Client: The target is arsenate reductase: MERSKEMVVLQKGILFLCTGNSCRSQIAEGFARKILPKNMEIFSAGLEAKGIHPIAIKVMQEVGIDISKQESKNISEIPIGEIDIVITLCRDAAENCPVFPDKVERIHWAIEDPLLLRRREVKKKLLRHSGEFGTILNPI

The starting antibody Fv is: VH: EVQLVQSGAEVKKPGASVKVSCKASGYRKHLRRSYWVRQAPGQGLEWIGEIDTKYGDTNFNEKFKSRATLTVDTSTSTAYLELSSLRSEDTAVYYCARGVGFAYWGQGTLVTVSS VL: DIQMTQSPSSLSASVGDRVTITCKASQNIYNVLAWFQQKPGKAPKGLIRSASTLLSGVPSRFSGSGSGTDFTLTISSLQPEDFATYYCQQSYDYPYTFGQGTKVEIK

The two are predicted to dock like this:
Amino acid sequence: MERSKEMVVLQKGILFLCTGNSCRSQIAEGFARKILPKNMEIFSAGLEAKGIHPIAIKVMQEVGIDISKQESKNISEIPIGEIDIVITLCRDAAENCPVFPDKVERIHWAIEDPLLLRRREVKKKLLRHSGEFGTILNPI
Amino acid sequence: EVQLVQSGAEVKKPGASVKVSCKASGYRKHLRRSYWVRQAPGQGLEWIGEIDTKYGDTNFNEKFKSRATLTVDTSTSTAYLELSSLRSEDTAVYYCARGVGFAYWGQGTLVTVSS
Amino acid sequence: DIQMTQSPSSLSASVGDRVTITCKASQNIYNVLAWFQQKPGKAPKGLIRSASTLLSGVPSRFSGSGSGTDFTLTISSLQPEDFATYYCQQSYDYPYTFGQGTKVEIK
């Protein structure tokens, strides 16, 4: 019988959700794109799209990640049928998150200062989940 | 509901090139991976390659890598497959697909390569 | 390359039958397997991804199971619109590969 070290499932959709989709969720999307397998679909959205904040682009560029082509979007623009995991990044998003199909795992990250979020933190948070997502990144 | 619309059928001579387009509309334009698959008459499905429609990163089936080019026009949400040095065995229906698990498919583009 | 082998290559069945199609990978692909339906002259239609996740709009009579190398698509009660060719596909490793297909015909 195989143990918890099975290979990561590579065909998943992940959504990072915050209020405005201007900073936290954009940064999380950028780091996740570098961390997760290429055949995953990675989205970010907001309850009310406010445009990508220039500071998010700047801080990501400083760590060698170009997010300038990412878009700020309302969650209504997201292909919900493609989502397996929703990660809310602020209390407002967690409390006002739209209803998703029962198959979708909901996870909350309490990110108070988006500018302190780093690649290492995103990887660590992804690795700590015990659900299907934790298996994706760390089969052990 | 899902709109991946491909360009029309093409008839080509051996040695020519063909360029097939695939326009995404609605919320499907936010799906970043664009996949390309072909099906020769009476045959199964064959993966050609894929492109990240935001950043242009590509991966190819080695069988096609020397002859296939994948590009994207982000302003129109349109992906392109160009296949050069066509042979008769390249006669097939060419499909674009998007989504986790290749969930959404274009209608297909018949490319006929004949003398 | 990872070879995907479907069984049977074809089958005949009646409306209401339970239909089972198998797909075997030449190496461990975990659960990174999708199933498609294709009718003549039409594009493939996605049914299942990640071995068992039913895609949006797909009837609940379709189900998938398995992991590792052995996978199954089941149609619990075959309907007239289910007569088609079914393909499995792995997207675990490049190049992505499809099974040869299973044609389901009316008896």
């Amino acid at each position: 019988m195989e143990r918890s070290k099975e290979m990561v499932v590579l065909q998943k959709g992940i959504l990072f959700l915050c209020t405005g989709n201007s900073c936290r969720s954009q940064i999380a999307e950028g780091f996740a794109r570098k961390i997760l397998p290429k055949n995953m679909e990675i989205f970010s959205a907001g309850l009310e799209a406010k445009g990508i904040h220039p500071i998010a682009i700047k801080v990501m560029q400083e760590v060698g990640i170009d997010i300038s082509k990412q878009e700020s979007k309302n969650i209504s623009e997201i292909p919900i049928g493609e989502i397996d995991i929703v990660i809310t990044l602020c209390r407002d998003a967690a409390e006002n998150c739209p209803v998703f199909p029962d198959k979708v795992e909901r996870i909350h990250w309490a990110i108070e200062d988006p500018l302190l979020l780093r690649r290492r933190e995103v990887k660590k948070k992804l690795l700590r989940h015990s659900g299907e997502f934790g298996t994706i990144l760390n089969p052990i | 509901e899902v709109q991946l619309v491909q360009s029309g059928a093409e008839v080509k001579k051996p040695g020519a090139s063909v360029k097939v387009s695939c326009k995404a509309s609605g919320y499907r334009k936010h799906l970043r991976r664009s996949y390309w698959v072909r099906q020769a008459p009476g045959q199964g499905l064959e993966w050609i390659g894929e492109i990240d429609t935001k950043y242009g990163d590509t991966n190819f089936n080695e069988k096609f890598k020397s002859r296939a080019t994948l590009t994207v026009d982000t302003s129109t949400s349109t992906a392109y497959l160009e296949l050069s040095s066509l042979r008769s065995e390249d006669t097939a229906v060419y499909y674009c697909a998007r989504g986790v698990g290749f969930a959404y498919w274009g209608q297909g583009t018949l490319v006929t390569v004949s003398s | 390359d990872i070879q995907m082998t479907q069984s049977p290559s074809s089958l005949s069945a009646s409306v209401g039958d339970r239909v089972t199609i198998t797909c075997k990978a030449s190496q461990n692909i975990y659960n990174v397997l999708a199933w498609f339906q294709q009718k003549p002259g039409k594009a493939p239609k996605g049914l299942i991804r990640s071995a068992s996740t039913l895609l949006s709009g797909v009837p609940s009579r379709f189900s998938g199971s398995g992991s590792g190398t052995d996978f199954t698509l089941t149609i619990s009660s075959l309907q007239p619109e289910d007569f088609a060719t079914y393909y499995c596909q792995q997207s675990y490793d490049y190049p992505y590969t499809f099974g040869q297909g299973t044609k389901v015909e009316i008896k």

Consultant: All structures and binding effects discussed here are computed predictions, not experimental measurements.

Client: The first round is VH D52E, numbering each chain sequentially. What happens?

Consultant: VH D52, in CDR-H2, has no steady contact with the target. With the swap, predicted affinity is higher. Glutamate forms a salt bridge with target R33, probably because its extra methylene brings the same negative charge within reach. The swap is carried forward.

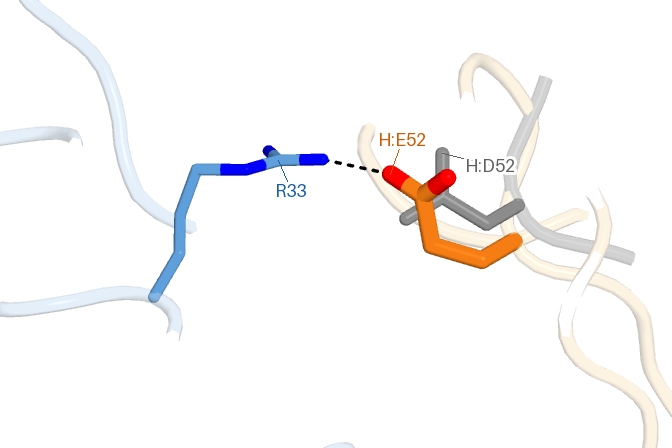
VH D52E beside target R33, with the old side chain in gray, the new one in orange and target residues in blue. The close-ups each come from a single predicted structure, whose polar contacts are dashed; the text goes by what most predictions agree on, which may be fewer bonds.

Client: What about VL S91V?

Consultant: This CDR-L3 serine hydrogen-bonds to target Q11 and, through its backbone, to target N39. Predicted binding is about level with the best design so far, so serine stays. Valine keeps the backbone bond but has no hydroxyl for Q11, which suggests that the side-chain bond contributes little.

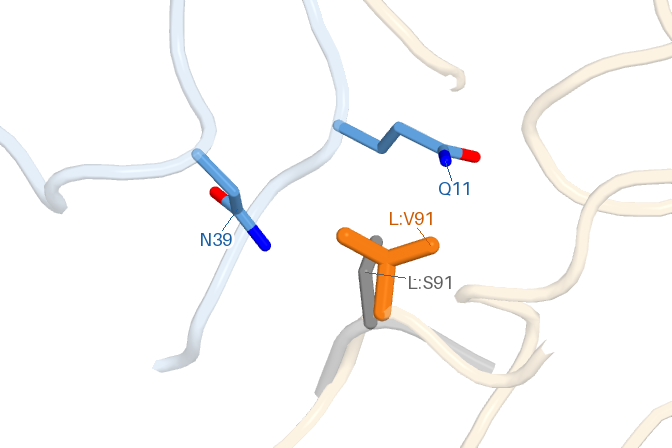
VL S91V with target Q11 and N39.

Client: How does VH H30G fare?

Consultant: In CDR-H1, H30 rests against target F43 and K73. Predicted affinity is essentially unchanged, and the swap is set aside. Glycine only grazes that surface, but VH K29 picks up target K73 and E77, so a neighbor may be compensating.

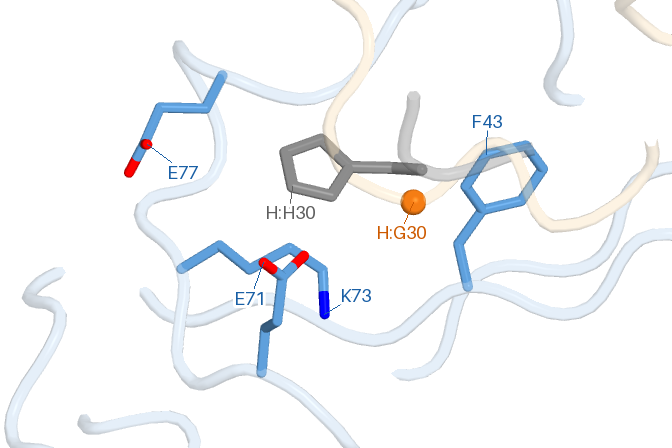
VH H30G with target F43, E71, K73 and E77.

Client: And VL A34T?

Consultant: This CDR-L1 alanine scarcely reaches target Q11. The swap is computed to be neutral and is not kept. Threonine does hydrogen-bond to Q11, but the bond may only repay the cost of taking polar groups out of water.

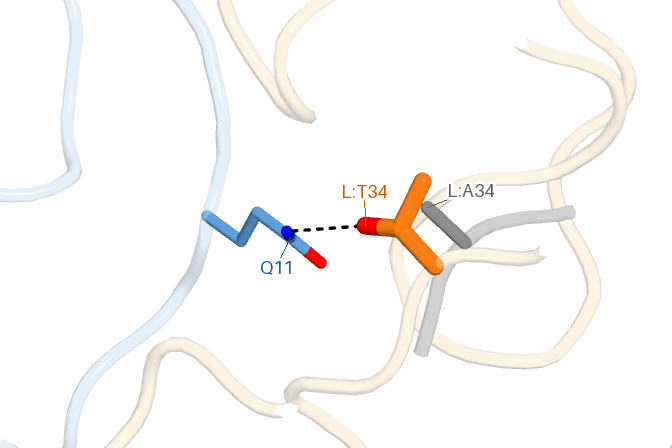
VL A34T beside target Q11.

Client: What does VH L31H do?

Consultant: L31, in CDR-H1, lies against target E41, F43 and E82. Predicted binding is stronger, and the swap joins the best design so far. Histidine keeps those contacts and adds a hydrogen bond to E82, so a polar ring seems to suit this partly aromatic, partly acidic patch. New bonds from VH R32 and K54 to the target backbone may also help.

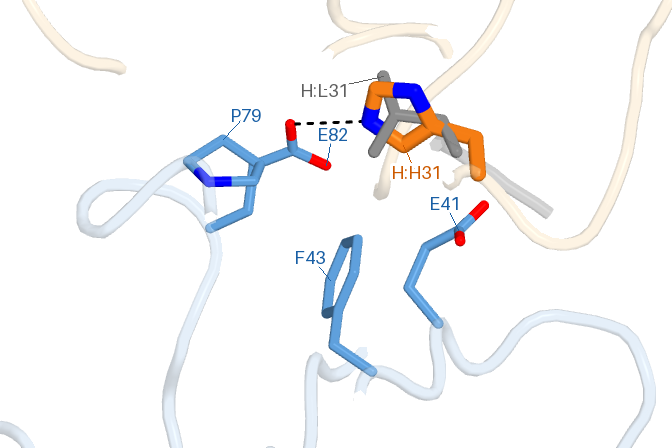
VH L31H with target E41, F43, P79 and E82.

Client: And VH H31Y at that same position?

Consultant: The histidine touches target E41, F43 and E82, with a hydrogen bond to the last. Predicted affinity hardly moves, so histidine remains. Tyrosine holds on to E41 and F43 and exchanges E82 for target P79, apparently an even trade of polar bonding for packing.

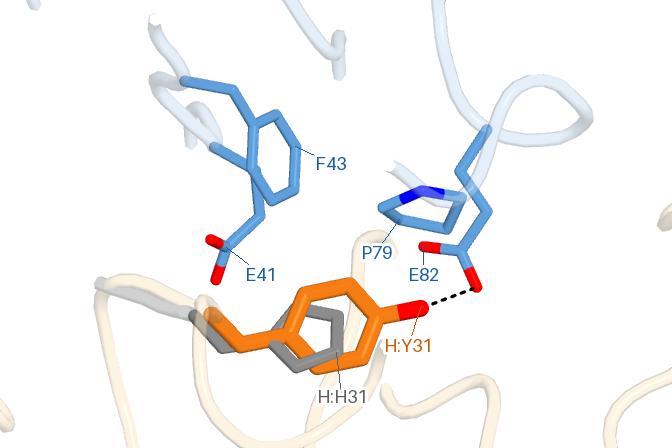
VH H31Y with target E41, F43, P79 and E82.

Client: What comes of VL S91T?

Consultant: The serine bonds to target Q11 by its side chain and to target N39 by its backbone. Predicted binding is much the same, and serine is retained. Threonine preserves both bonds. Since valine is tolerated too, this position seems indifferent among these small side chains.

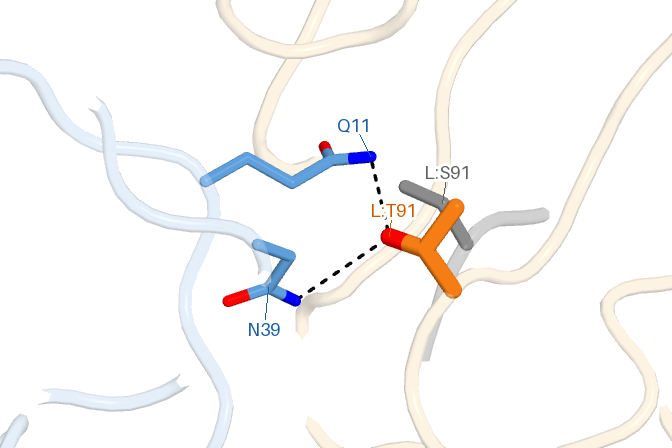
VL S91T with target Q11 and N39.

Client: How does the round with VH R33D turn out?

Consultant: VH R33, in CDR-H1, lies alongside target K38. The swap is computed to be unfavorable and is dropped. Aspartate forms a salt bridge with K38, so its own contacts do not explain the loss. Possibly the long arginine's packing is worth more, or there is a cost in K38 now sitting near the positive VH R32.

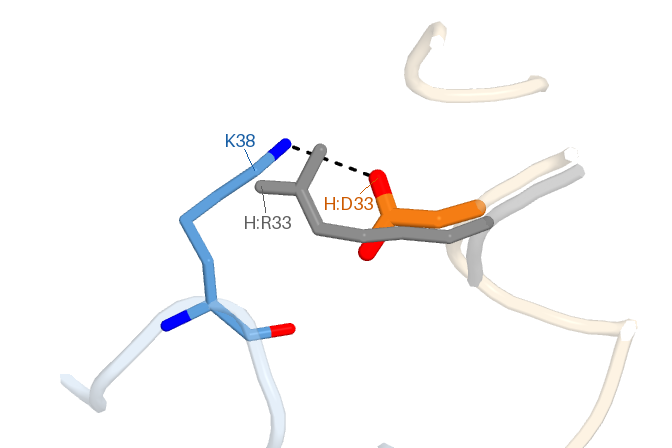
VH R33D beside target K38.

Client: What about VH Y55K?

Consultant: Y55, in CDR-H2, leans on target R33 and D66 and hydrogen-bonds to the D66 backbone. Predicted binding is far weaker, so the swap is discarded. Lysine finds no stable partner, and neighboring VH K54 loses its hold on target K69. A likely reason is that a packing side chain gives way to a positive charge that target R33 repels.

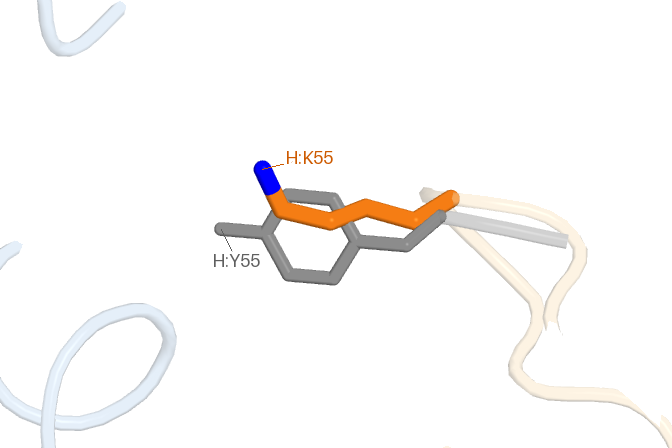
VH Y55K, with the old binder laid onto the new pose and no target residue close enough to be drawn.

Client: What is the effect of VH V100I?

Consultant: This CDR-H3 valine nestles against target Q11, K12 and E41, and its backbone bonds to target E82. The swap is computed to be favorable and enters the best design so far. Isoleucine packs against the same residues, though without the backbone bond. Its extra carbon plausibly fills the space more snugly.

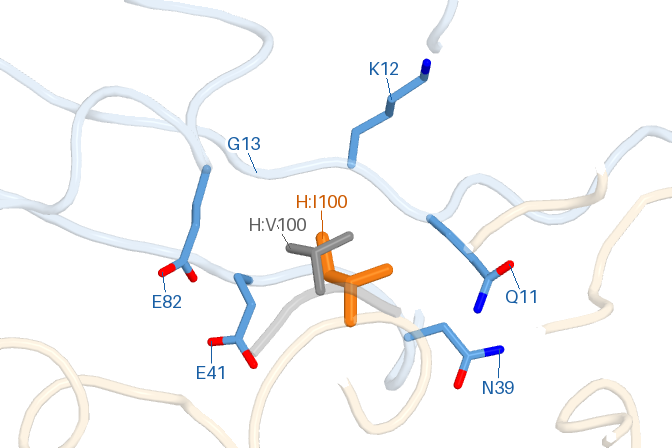
VH V100I with target Q11, K12, G13, N39, E41 and E82.

Client: And VH K54R?

Consultant: K54, in CDR-H2, touches target K69, bonds to its backbone and forms a salt bridge with target E71. There is no clear change in predicted affinity, so lysine stays. Arginine instead lies against target R33 despite their like charges. VH K29 takes over the E71 salt bridge, which may offset the losses.

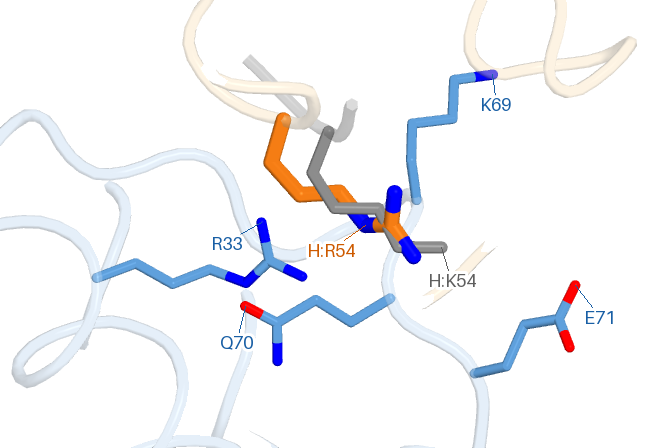
VH K54R with target R33, K69, Q70 and E71.

Client: How about VH R32K?

Consultant: This CDR-H1 arginine rests on target R33 and hydrogen-bonds to the target backbone at R33, L36, P37 and M40, while its own backbone bonds to target E41. Predicted affinity is lower with lysine, and arginine is kept. Only the E41 bond survives. The charge is the same, so what probably matters is arginine's broad guanidinium group, which can reach several carbonyls at once.

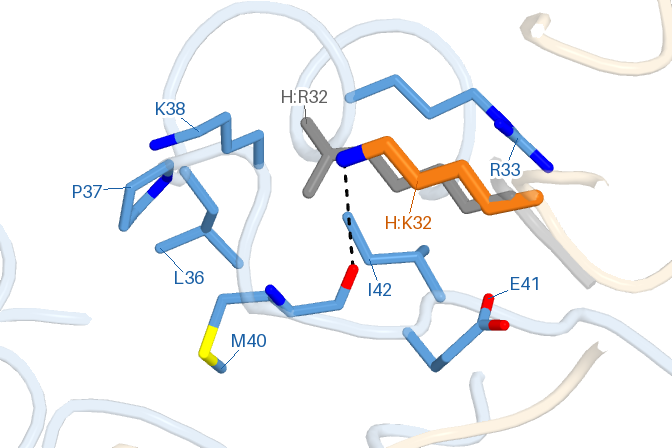
VH R32K with target R33, L36, P37, M40 and E41 among the residues drawn.

Client: What happens with VH Y55P?

Consultant: In the best design so far, Y55 touches only target D66. Predicted binding is weaker, and the swap is left behind. Proline makes no lasting contact, and VH K54 loses its salt bridge with target E71. The rigid ring may constrain the loop while offering the target nothing in return.

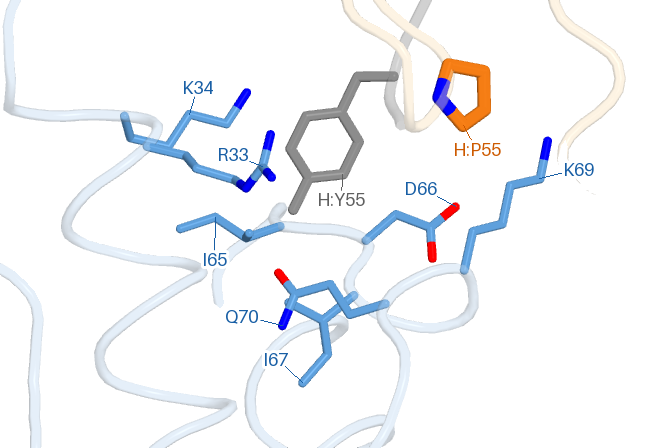
VH Y55P with nearby target residues including R33, D66 and K69.

Client: And VH Y55V?

Consultant: The starting point is again tyrosine against target D66. Predicted affinity is higher, and valine is carried forward. It settles against target R33, while VH K54 gains contact with target Q70. A compact nonpolar group probably fits along the arginine's hydrocarbon stem, without lysine's charge or proline's backbone restriction.

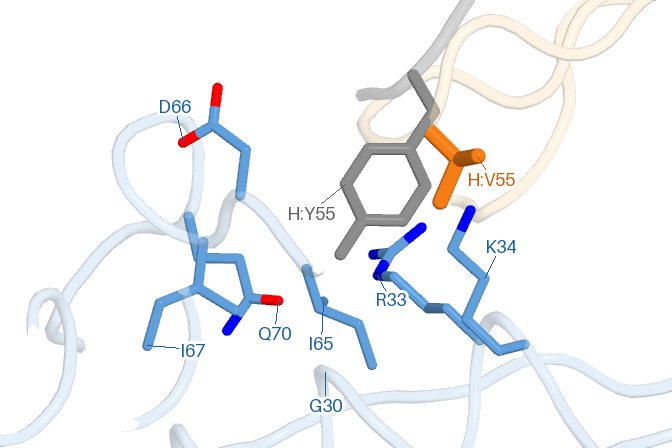
VH Y55V with nearby target residues including R33, D66 and Q70.

Client: What does VL Y96W bring?

Consultant: Y96, in CDR-L3, sits against target K38. The swap is computed to make little difference, so tyrosine remains. Tryptophan has no steady contact, and VH R33 loses its bond to the K38 backbone. VH N59 now meets K38, however, and may help balance this.

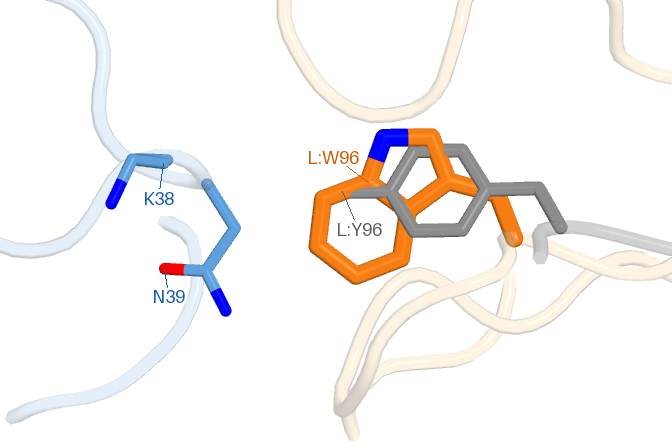
VL Y96W with target K38 and N39.

Client: How does VH K54G fare?

Consultant: The lysine now lies against target R33 and Q70 and bonds to the backbone of target K69. Predicted affinity is far lower, and the swap is rejected. Glycine keeps none of these contacts, the binder shifts on the target, and the salt bridge from VH R28 to target E82 is lost. As arginine is tolerated here, a long, positive side chain seems to anchor the loop, and glycine's flexibility may add to the cost.

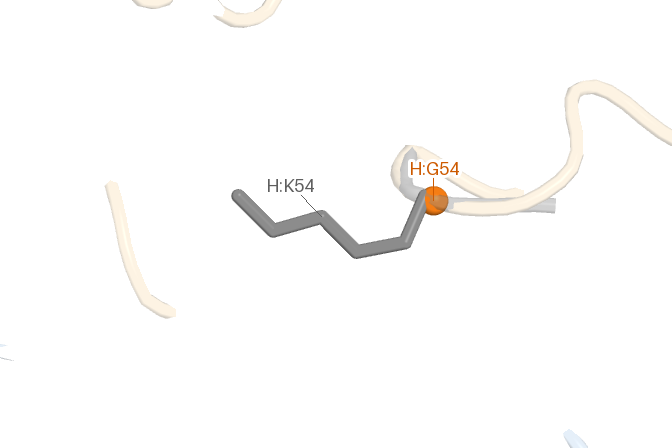
VH K54G, with the old binder laid onto the new pose and no target residue near enough to be drawn.

Client: What about VH Y104D?

Consultant: This CDR-H3 tyrosine touches target E82 and hydrogen-bonds to it. Predicted binding stays about the same, and the swap is not adopted. Aspartate puts a negative charge near E82, so the local contacts do not explain the tolerance. Added packing by VH H31 and E52 might compensate.

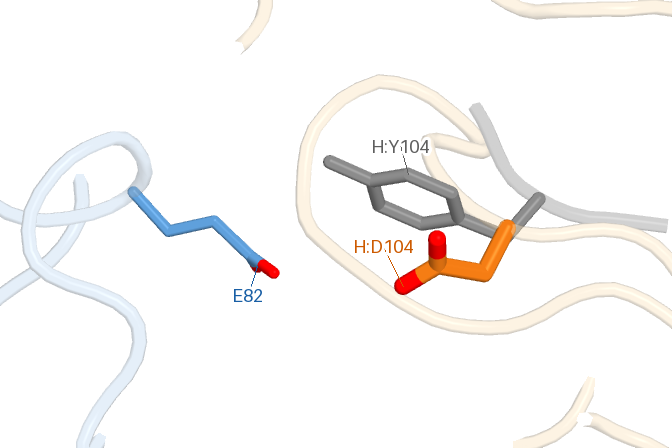
VH Y104D beside target E82.

Client: Which design is best overall?

Consultant: The one carrying VH L31H, D52E, Y55V and V100I, with VL unchanged. Its predicted binding is far stronger than that of the starting design, and its interface is modelled with confidence.

Its sequence is: VH: EVQLVQSGAEVKKPGASVKVSCKASGYRKHHRRSYWVRQAPGQGLEWIGEIETKVGDTNFNEKFKSRATLTVDTSTSTAYLELSSLRSEDTAVYYCARGIGFAYWGQGTLVTVSS VL: DIQMTQSPSSLSASVGDRVTITCKASQNIYNVLAWFQQKPGKAPKGLIRSASTLLSGVPSRFSGSGSGTDFTLTISSLQPEDFATYYCQQSYDYPYTFGQGTKVEIK

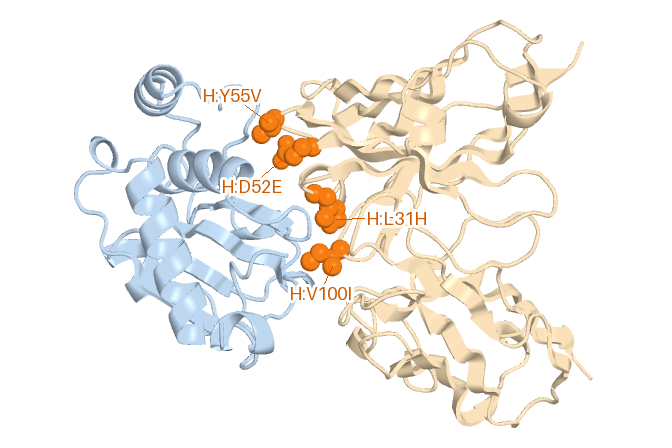
The whole final complex, with the target in pale blue, the binder in pale orange and side chains that differ from the start as orange spheres.

Client: So what does this target want from a binder?

Consultant: The predictions favor an interface carried by the VH loops. In CDR-H1, that means arginine at 32 to bond with the target backbone, arginine over aspartate at 33 beside target K38, and a polar ring, histidine or tyrosine, at 31 against target E41 and F43. CDR-H2 does best gathered around target R33, with glutamate at 52 for the salt bridge, lysine or arginine at 54, and a compact valine at 55. In CDR-H3, isoleucine at 100 suits the surface formed by target Q11, K12 and E41.

VH 30 and 104 and VL 34, 91 and 96 accept the swaps tried with no predicted gain. The predictions argue against removing the side chain at VH 54, placing lysine or proline at VH 55, and treating lysine as a substitute for VH R32. They favor judging a side chain by its reach and fit as well as its charge, since a new salt bridge or hydrogen bond does not always raise predicted affinity.